Scientist: The target is the eIF-4F 25 kDa subunit from Panheteroptera: MEVVNYWDYKHPLEHTWTLWYLDSTRTKNWEECLMEVGSFSTIEDFWCFFNHIKPVSHLKVGCDYSLFKRGIRPMWEDDANKDGGRWMINVDKKTTTPGLDKYWLELVMCMIGECFTDHNENVNGATVNIRGKGNRISLWTRNTSNENGGMIKLGLKLKSVIGLAPNQVITFQTHQDCAKNNSSLAKATYFI

The starting minibinder is: MTKEEEFEEIYEAYKKLVKEFKENKDKYSKKQIKEYFAEKLYLELKGARIAAELEIEKLFRELF

Colleague: Nothing here is measured; every structure and effect on binding is a model's prediction.

Scientist: Does a binder with K31→Y, A38→Y and R61→K bind more tightly than our first template, the starting design?

Colleague: No, predicted binding is weaker, and the template stays. Binder K31 forms a salt bridge with target D118, A38 grazes the target's G113–T117 stretch, and R61 hydrogen-bonds to the backbone of target W7. The mutant has no reliable pose, though lost charge or crowding could contribute.

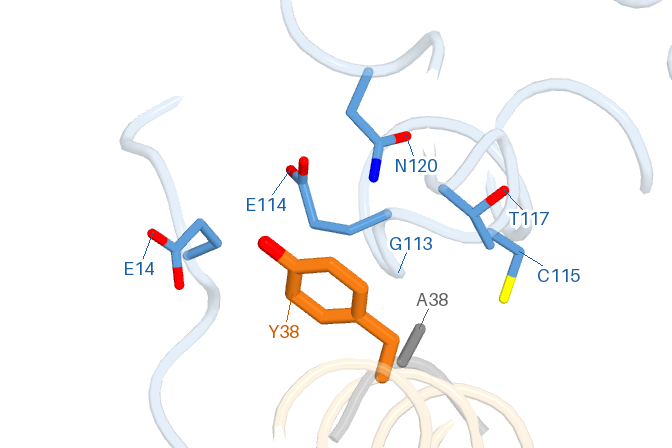
A38→Y near target G113, E114, C115 and T117, with the old side chain gray, the new one orange and the target blue. Throughout, dashed lines are the polar contacts of just the one model drawn; the text follows the consensus of the predictions, so the two can differ.

Scientist: True or false: A38→H, L45→E and R49→V together change binding very little.

Colleague: False; predicted binding deteriorates. On the binder's second helix, L45 rests against target I43, M109 and I112, and R49 against target W47 and L105. The new pose is uncertain, but a charge in that greasy patch is probably costly.

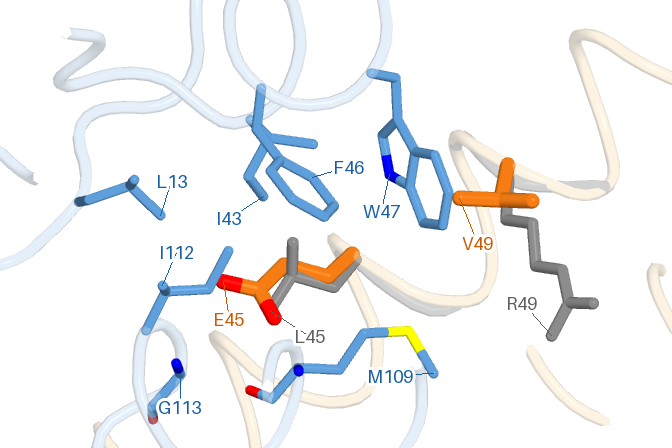
L45→E and R49→V overlaid on the template's pose, near target I43, W47, M109 and I112.

Scientist: Is L45→Q alone tighter or looser?

Colleague: Looser, the model says, with no dependable pose. Glutamine is uncharged and close to leucine in size, so the likely problem is a polar group among the target's hydrophobic side chains.

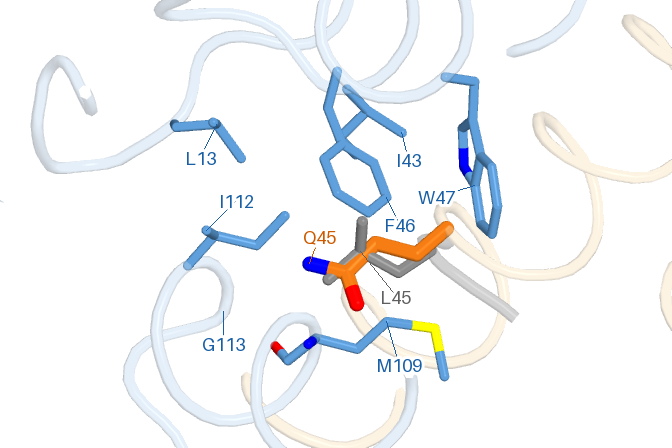
L45→Q amid target I43, F46, W47, M109 and I112.

Scientist: Could E44→D, R49→E and A52→V boost affinity?

Colleague: No, they are predicted to reduce it. In the template, binder E44 leans on target H11, R49 lies against target W47, and A52 brushes target N51. Shortening the first or reversing the second's charge might hurt, but the mutant cannot be placed reliably.

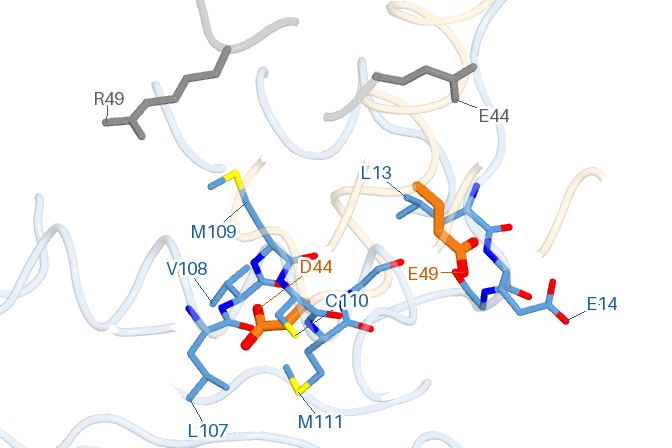
E44→D and R49→E overlaid on the template's pose, with target L13–H15 and L107–I112.

Scientist: Where does the mutant with K31→E, L41→F and Y42→R land?

Colleague: On par with the template in predicted binding, so it is not kept. Binder E31 puts a like charge near target D118, and R42 gives up tyrosine's hydrogen bond to target E106 and its packing on M109 and C115. Meanwhile F41 adds target I112 to leucine's contacts with L13, I43 and G113, and binder A38, L45 and K58 gain packing. Gains and losses may cancel.

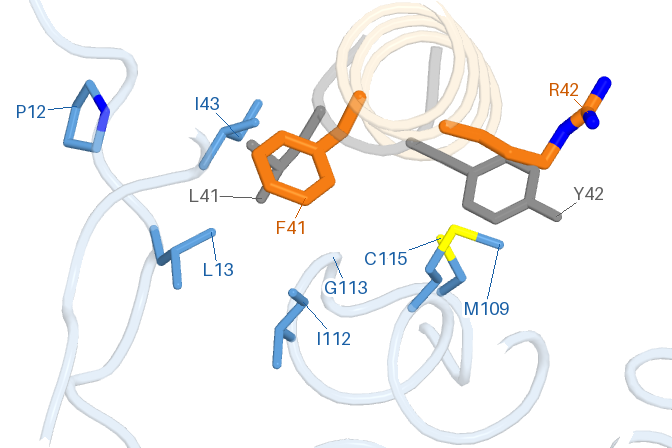
L41→F and Y42→R near target L13, I43, M109, I112 and C115.

Scientist: Do L45→A, F60→L and E62→R tighten binding?

Colleague: No, it is expected to weaken. Alanine removes most of the side chain filling the target's hydrophobic patch. On the binder's third helix, the other mutations replace F60's ring against target H11 and E62, which touches target W7. Without a trustworthy pose, I cannot divide the blame.

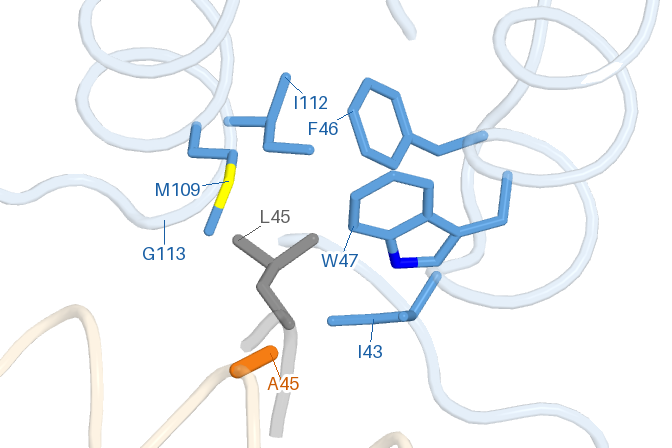
L45→A beside target I43, M109 and I112.

Scientist: True or false: E44→Q, R49→E and F60→M make little difference.

Colleague: False; modelled binding drops. Both binder residues lying against target H11 change, as does the arginine against target W47. Any could matter, and no clear pose emerges.

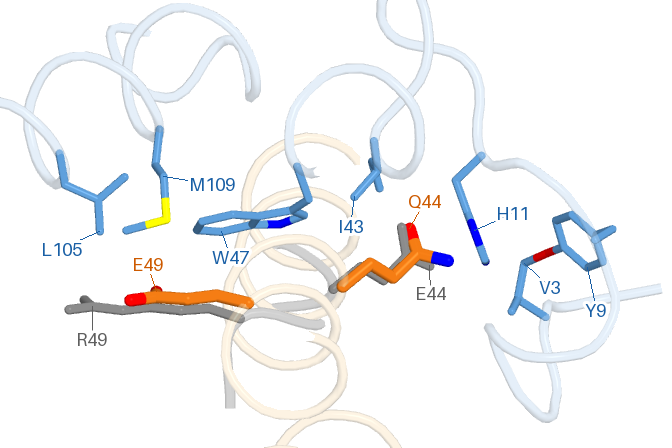
E44→Q and R49→E near target H11, I43, W47 and L105.

Scientist: Tighter or looser with E20→D?

Colleague: Neither; predicted affinity roughly matches the template, which stays. Binder E20, on the first helix, has no lasting target contact. Even this mild mutation leaves the pose uncertain, so an uncertain pose need not mean a broken contact.

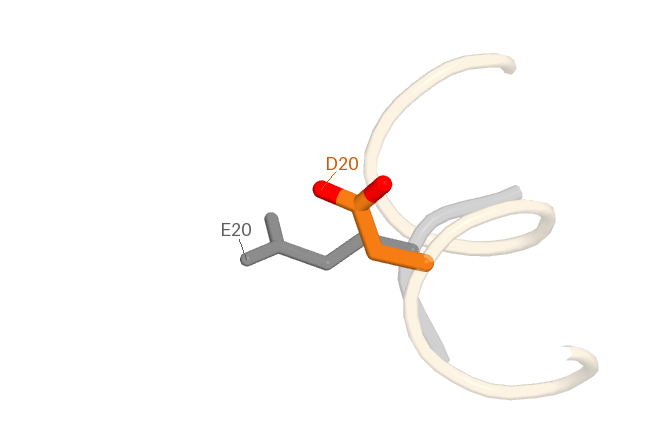
E20→D, with no target residue close enough to draw.

Scientist: Could A38→E raise affinity?

Colleague: No, the prediction is for a fall, without a firm pose. Binder A38 sits just off target G113, E114, C115 and T117. Tyrosine, histidine and now glutamate all appear in weaker mutants, which suggests little room, although only glutamate is tried alone.

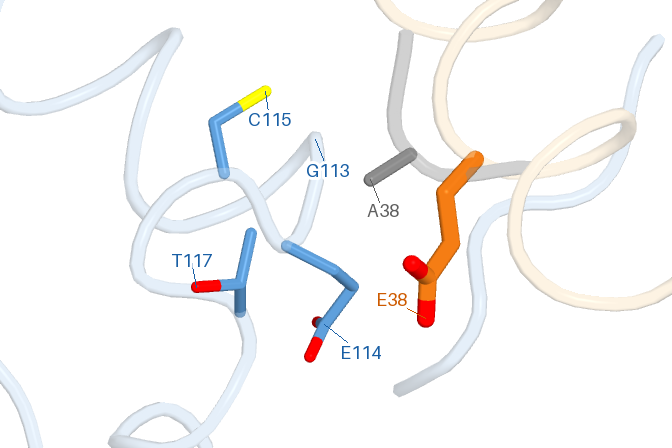
A38→E facing target G113, E114, C115 and T117.

Scientist: Where does R49→F fall relative to the template?

Colleague: Below it, by prediction. A ring might seem suited to target W47 and L105, yet no convincing pose results. Perhaps arginine's long, flexible chain can lie along tryptophan while keeping its charged tip in water.

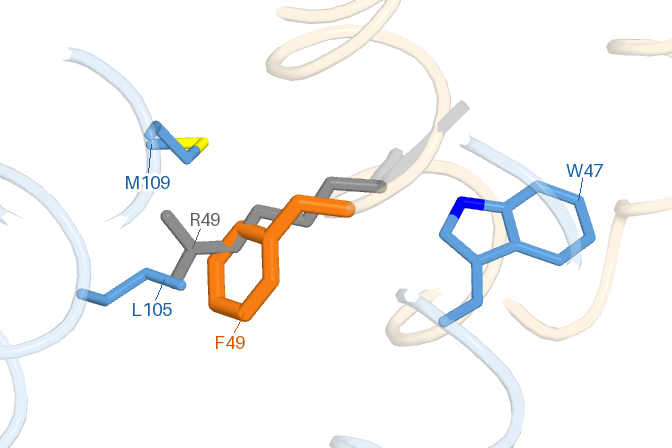
R49→F beside target W47, L105 and M109.

Scientist: Does F64→L bind more tightly?

Colleague: No, computed binding is weaker. The binder's terminal F64 only skims target H11, and the mutant's pose is unresolved, so the contacts offer little explanation.

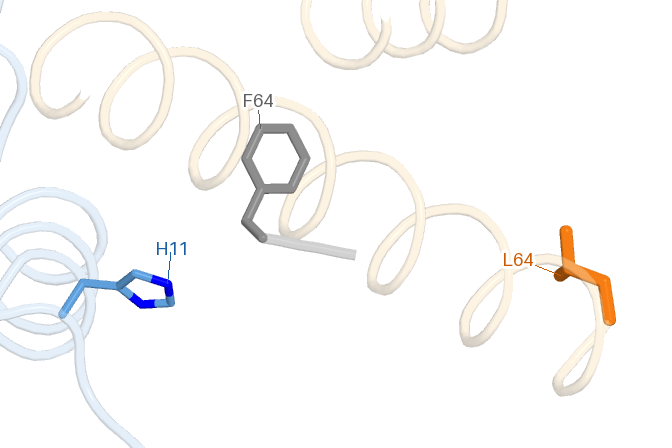
F64→L overlaid on the template's pose, near target H11.

Scientist: True or false: F37→K leaves binding much as it is.

Colleague: False; predicted binding improves greatly, and this becomes the template. Neither residue at this second-helix position touches the target consistently, so contacts do not explain it. Lysine may simply suit the binder's own helix or surface better.

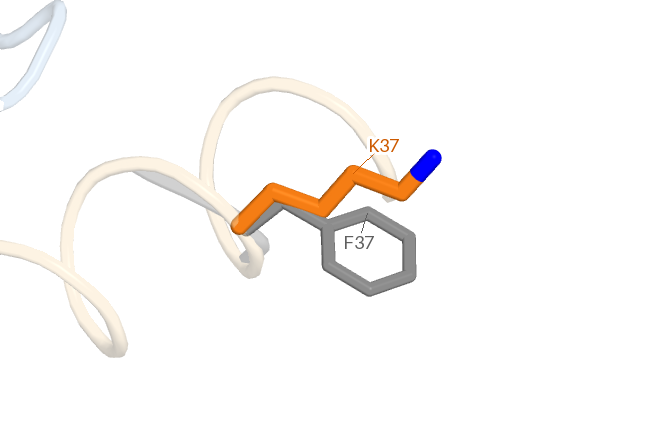
F37→K, with no target residue within drawing range.

Scientist: Is the mutant with K31→T, E44→I and R61→K tighter or looser than that template?

Colleague: Much tighter in the model, and all three carry forward. Binder T31 hydrogen-bonds to target D118, while binder K34 takes over the salt bridge. Binder I44 keeps the contact with target H11 and adds hydrophobic packing on target I43. Binder K61 trades arginine's hydrogen bonds to the backbone of target Y6 and W7 for one to the backbone of Y9, plus a salt bridge with the target's E44. Binder A38 also settles against target C115, while L41 loses target L13. No single mutation can take the credit.

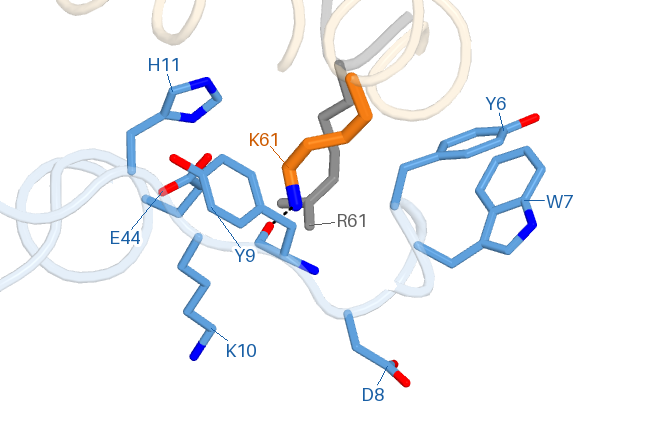
R61→K among target Y6, W7, Y9 and E44.

Scientist: Could F60→N strengthen binding?

Colleague: No, it is predicted to weaken it sharply, leaving no reliable pose. Binder F60 packs against target H11, and a small polar amide probably cannot replace that broad aromatic face.

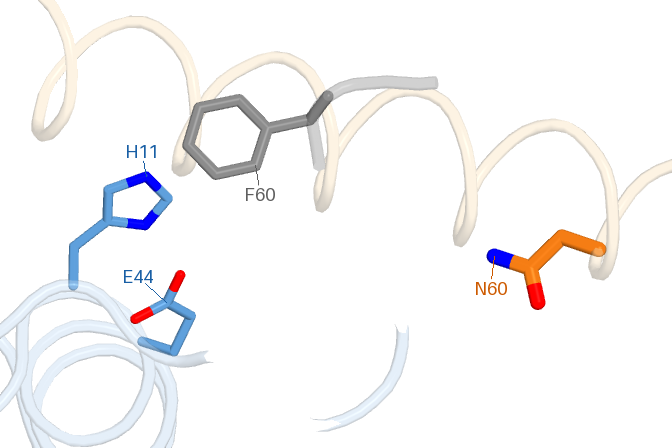
F60→N overlaid on the template's pose, near target H11 and E44.

Scientist: Where does E35→D land?

Colleague: Far below the template in predicted binding. Both residues merely graze target T117, and elsewhere binder E62 loses its contact with target Y6. That hardly explains so large a drop; aspartate's poorer fit in helices may contribute.

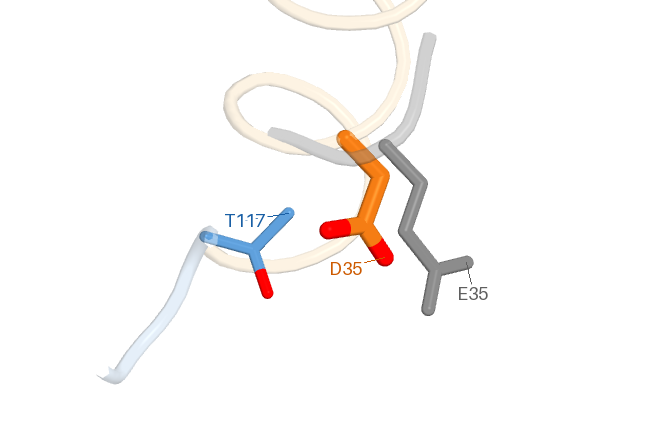
E35→D beside target T117.

Scientist: Does L41→N give a tighter binder?

Colleague: Yes, it is predicted to bind more tightly, and it becomes the template. Leucine packs against target I43 and G113. Asparagine gives up I43 but stays against G113 and hydrogen-bonds to its backbone. That bond plausibly outweighs the lost packing, which includes binder Y42's contact with target M109.

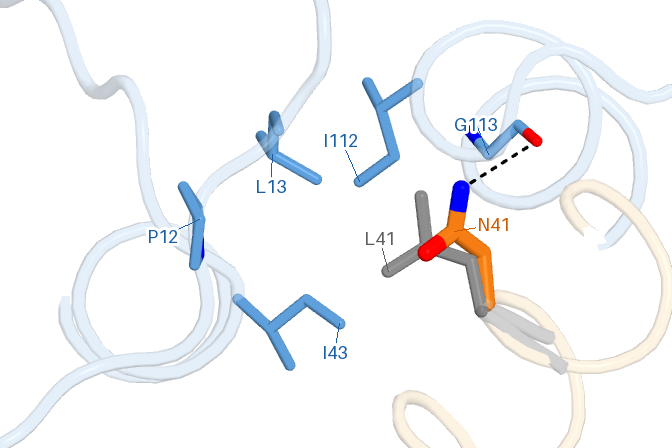
L41→N near target I43, I112 and G113.

Scientist: True or false: K37→I, A48→S and F60→M barely alter binding.

Colleague: False; predicted binding deteriorates badly, and the pose shifts. Binder I37 now touches target E14, and S48 hydrogen-bonds to target W47, which alanine only brushed. But M60 loses phenylalanine's contact with target H11, binder T31 loses target D118, and K61 loses target Y9 and E44. The new contacts apparently cannot repay those losses, though no one mutation is isolated.

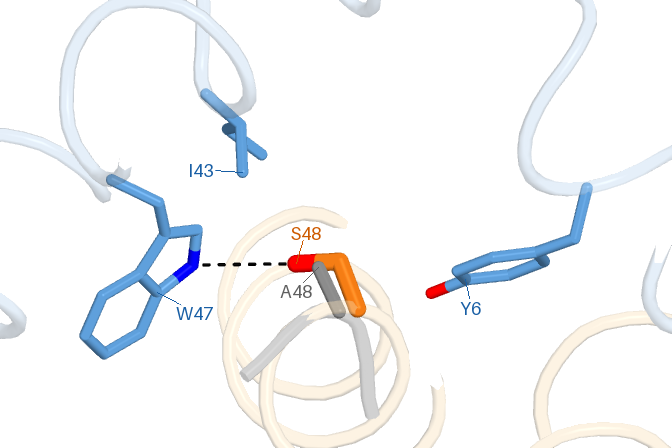
A48→S near target I43 and W47.

Scientist: Which design is best overall?

Colleague: The one carrying K31→T, F37→K, L41→N, E44→I and R61→K. It is predicted to bind far better than the start, with a confidently modelled interface: MTKEEEFEEIYEAYKKLVKEFKENKDKYSKTQIKEYKAEKNYLILKGARIAAELEIEKLFKELF

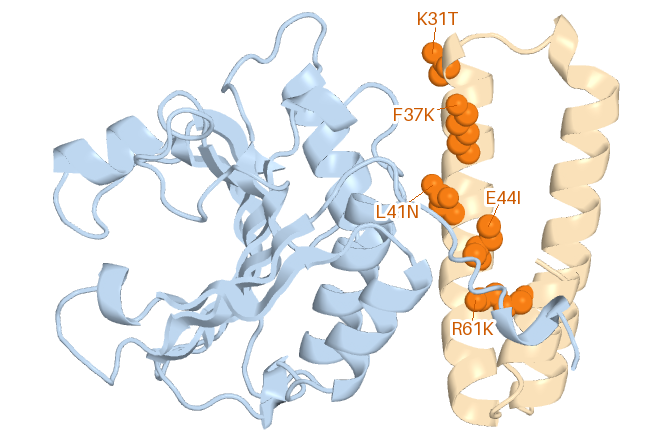
The final complex, with the target pale blue, the binder pale orange and the mutated side chains as orange spheres.

Scientist: So what does this target want from a binder?

Colleague: The predictions favor a hydrophobic center: binder L45 against target I43, F46, M109 and I112, with I44 against target H11 and I43. Beside it, they favor binder R49 along target W47, the aromatic F60 against target H11, and a small residue at 38 against target C115.

Polar contacts surround that center. Binder N41 hydrogen-bonds to the backbone of target G113, Y42 to target E106, and K61 to the backbone of target Y9, while T31 and K34 engage target D118. Of these, only N41 is tested alone. The predictions also prefer binder K37, E35 and F64, for reasons the contacts leave unclear.

They argue against polar residues at binder position 45, large or acidic ones at 38, replacing R49 or F60, and shortening E35 to aspartate.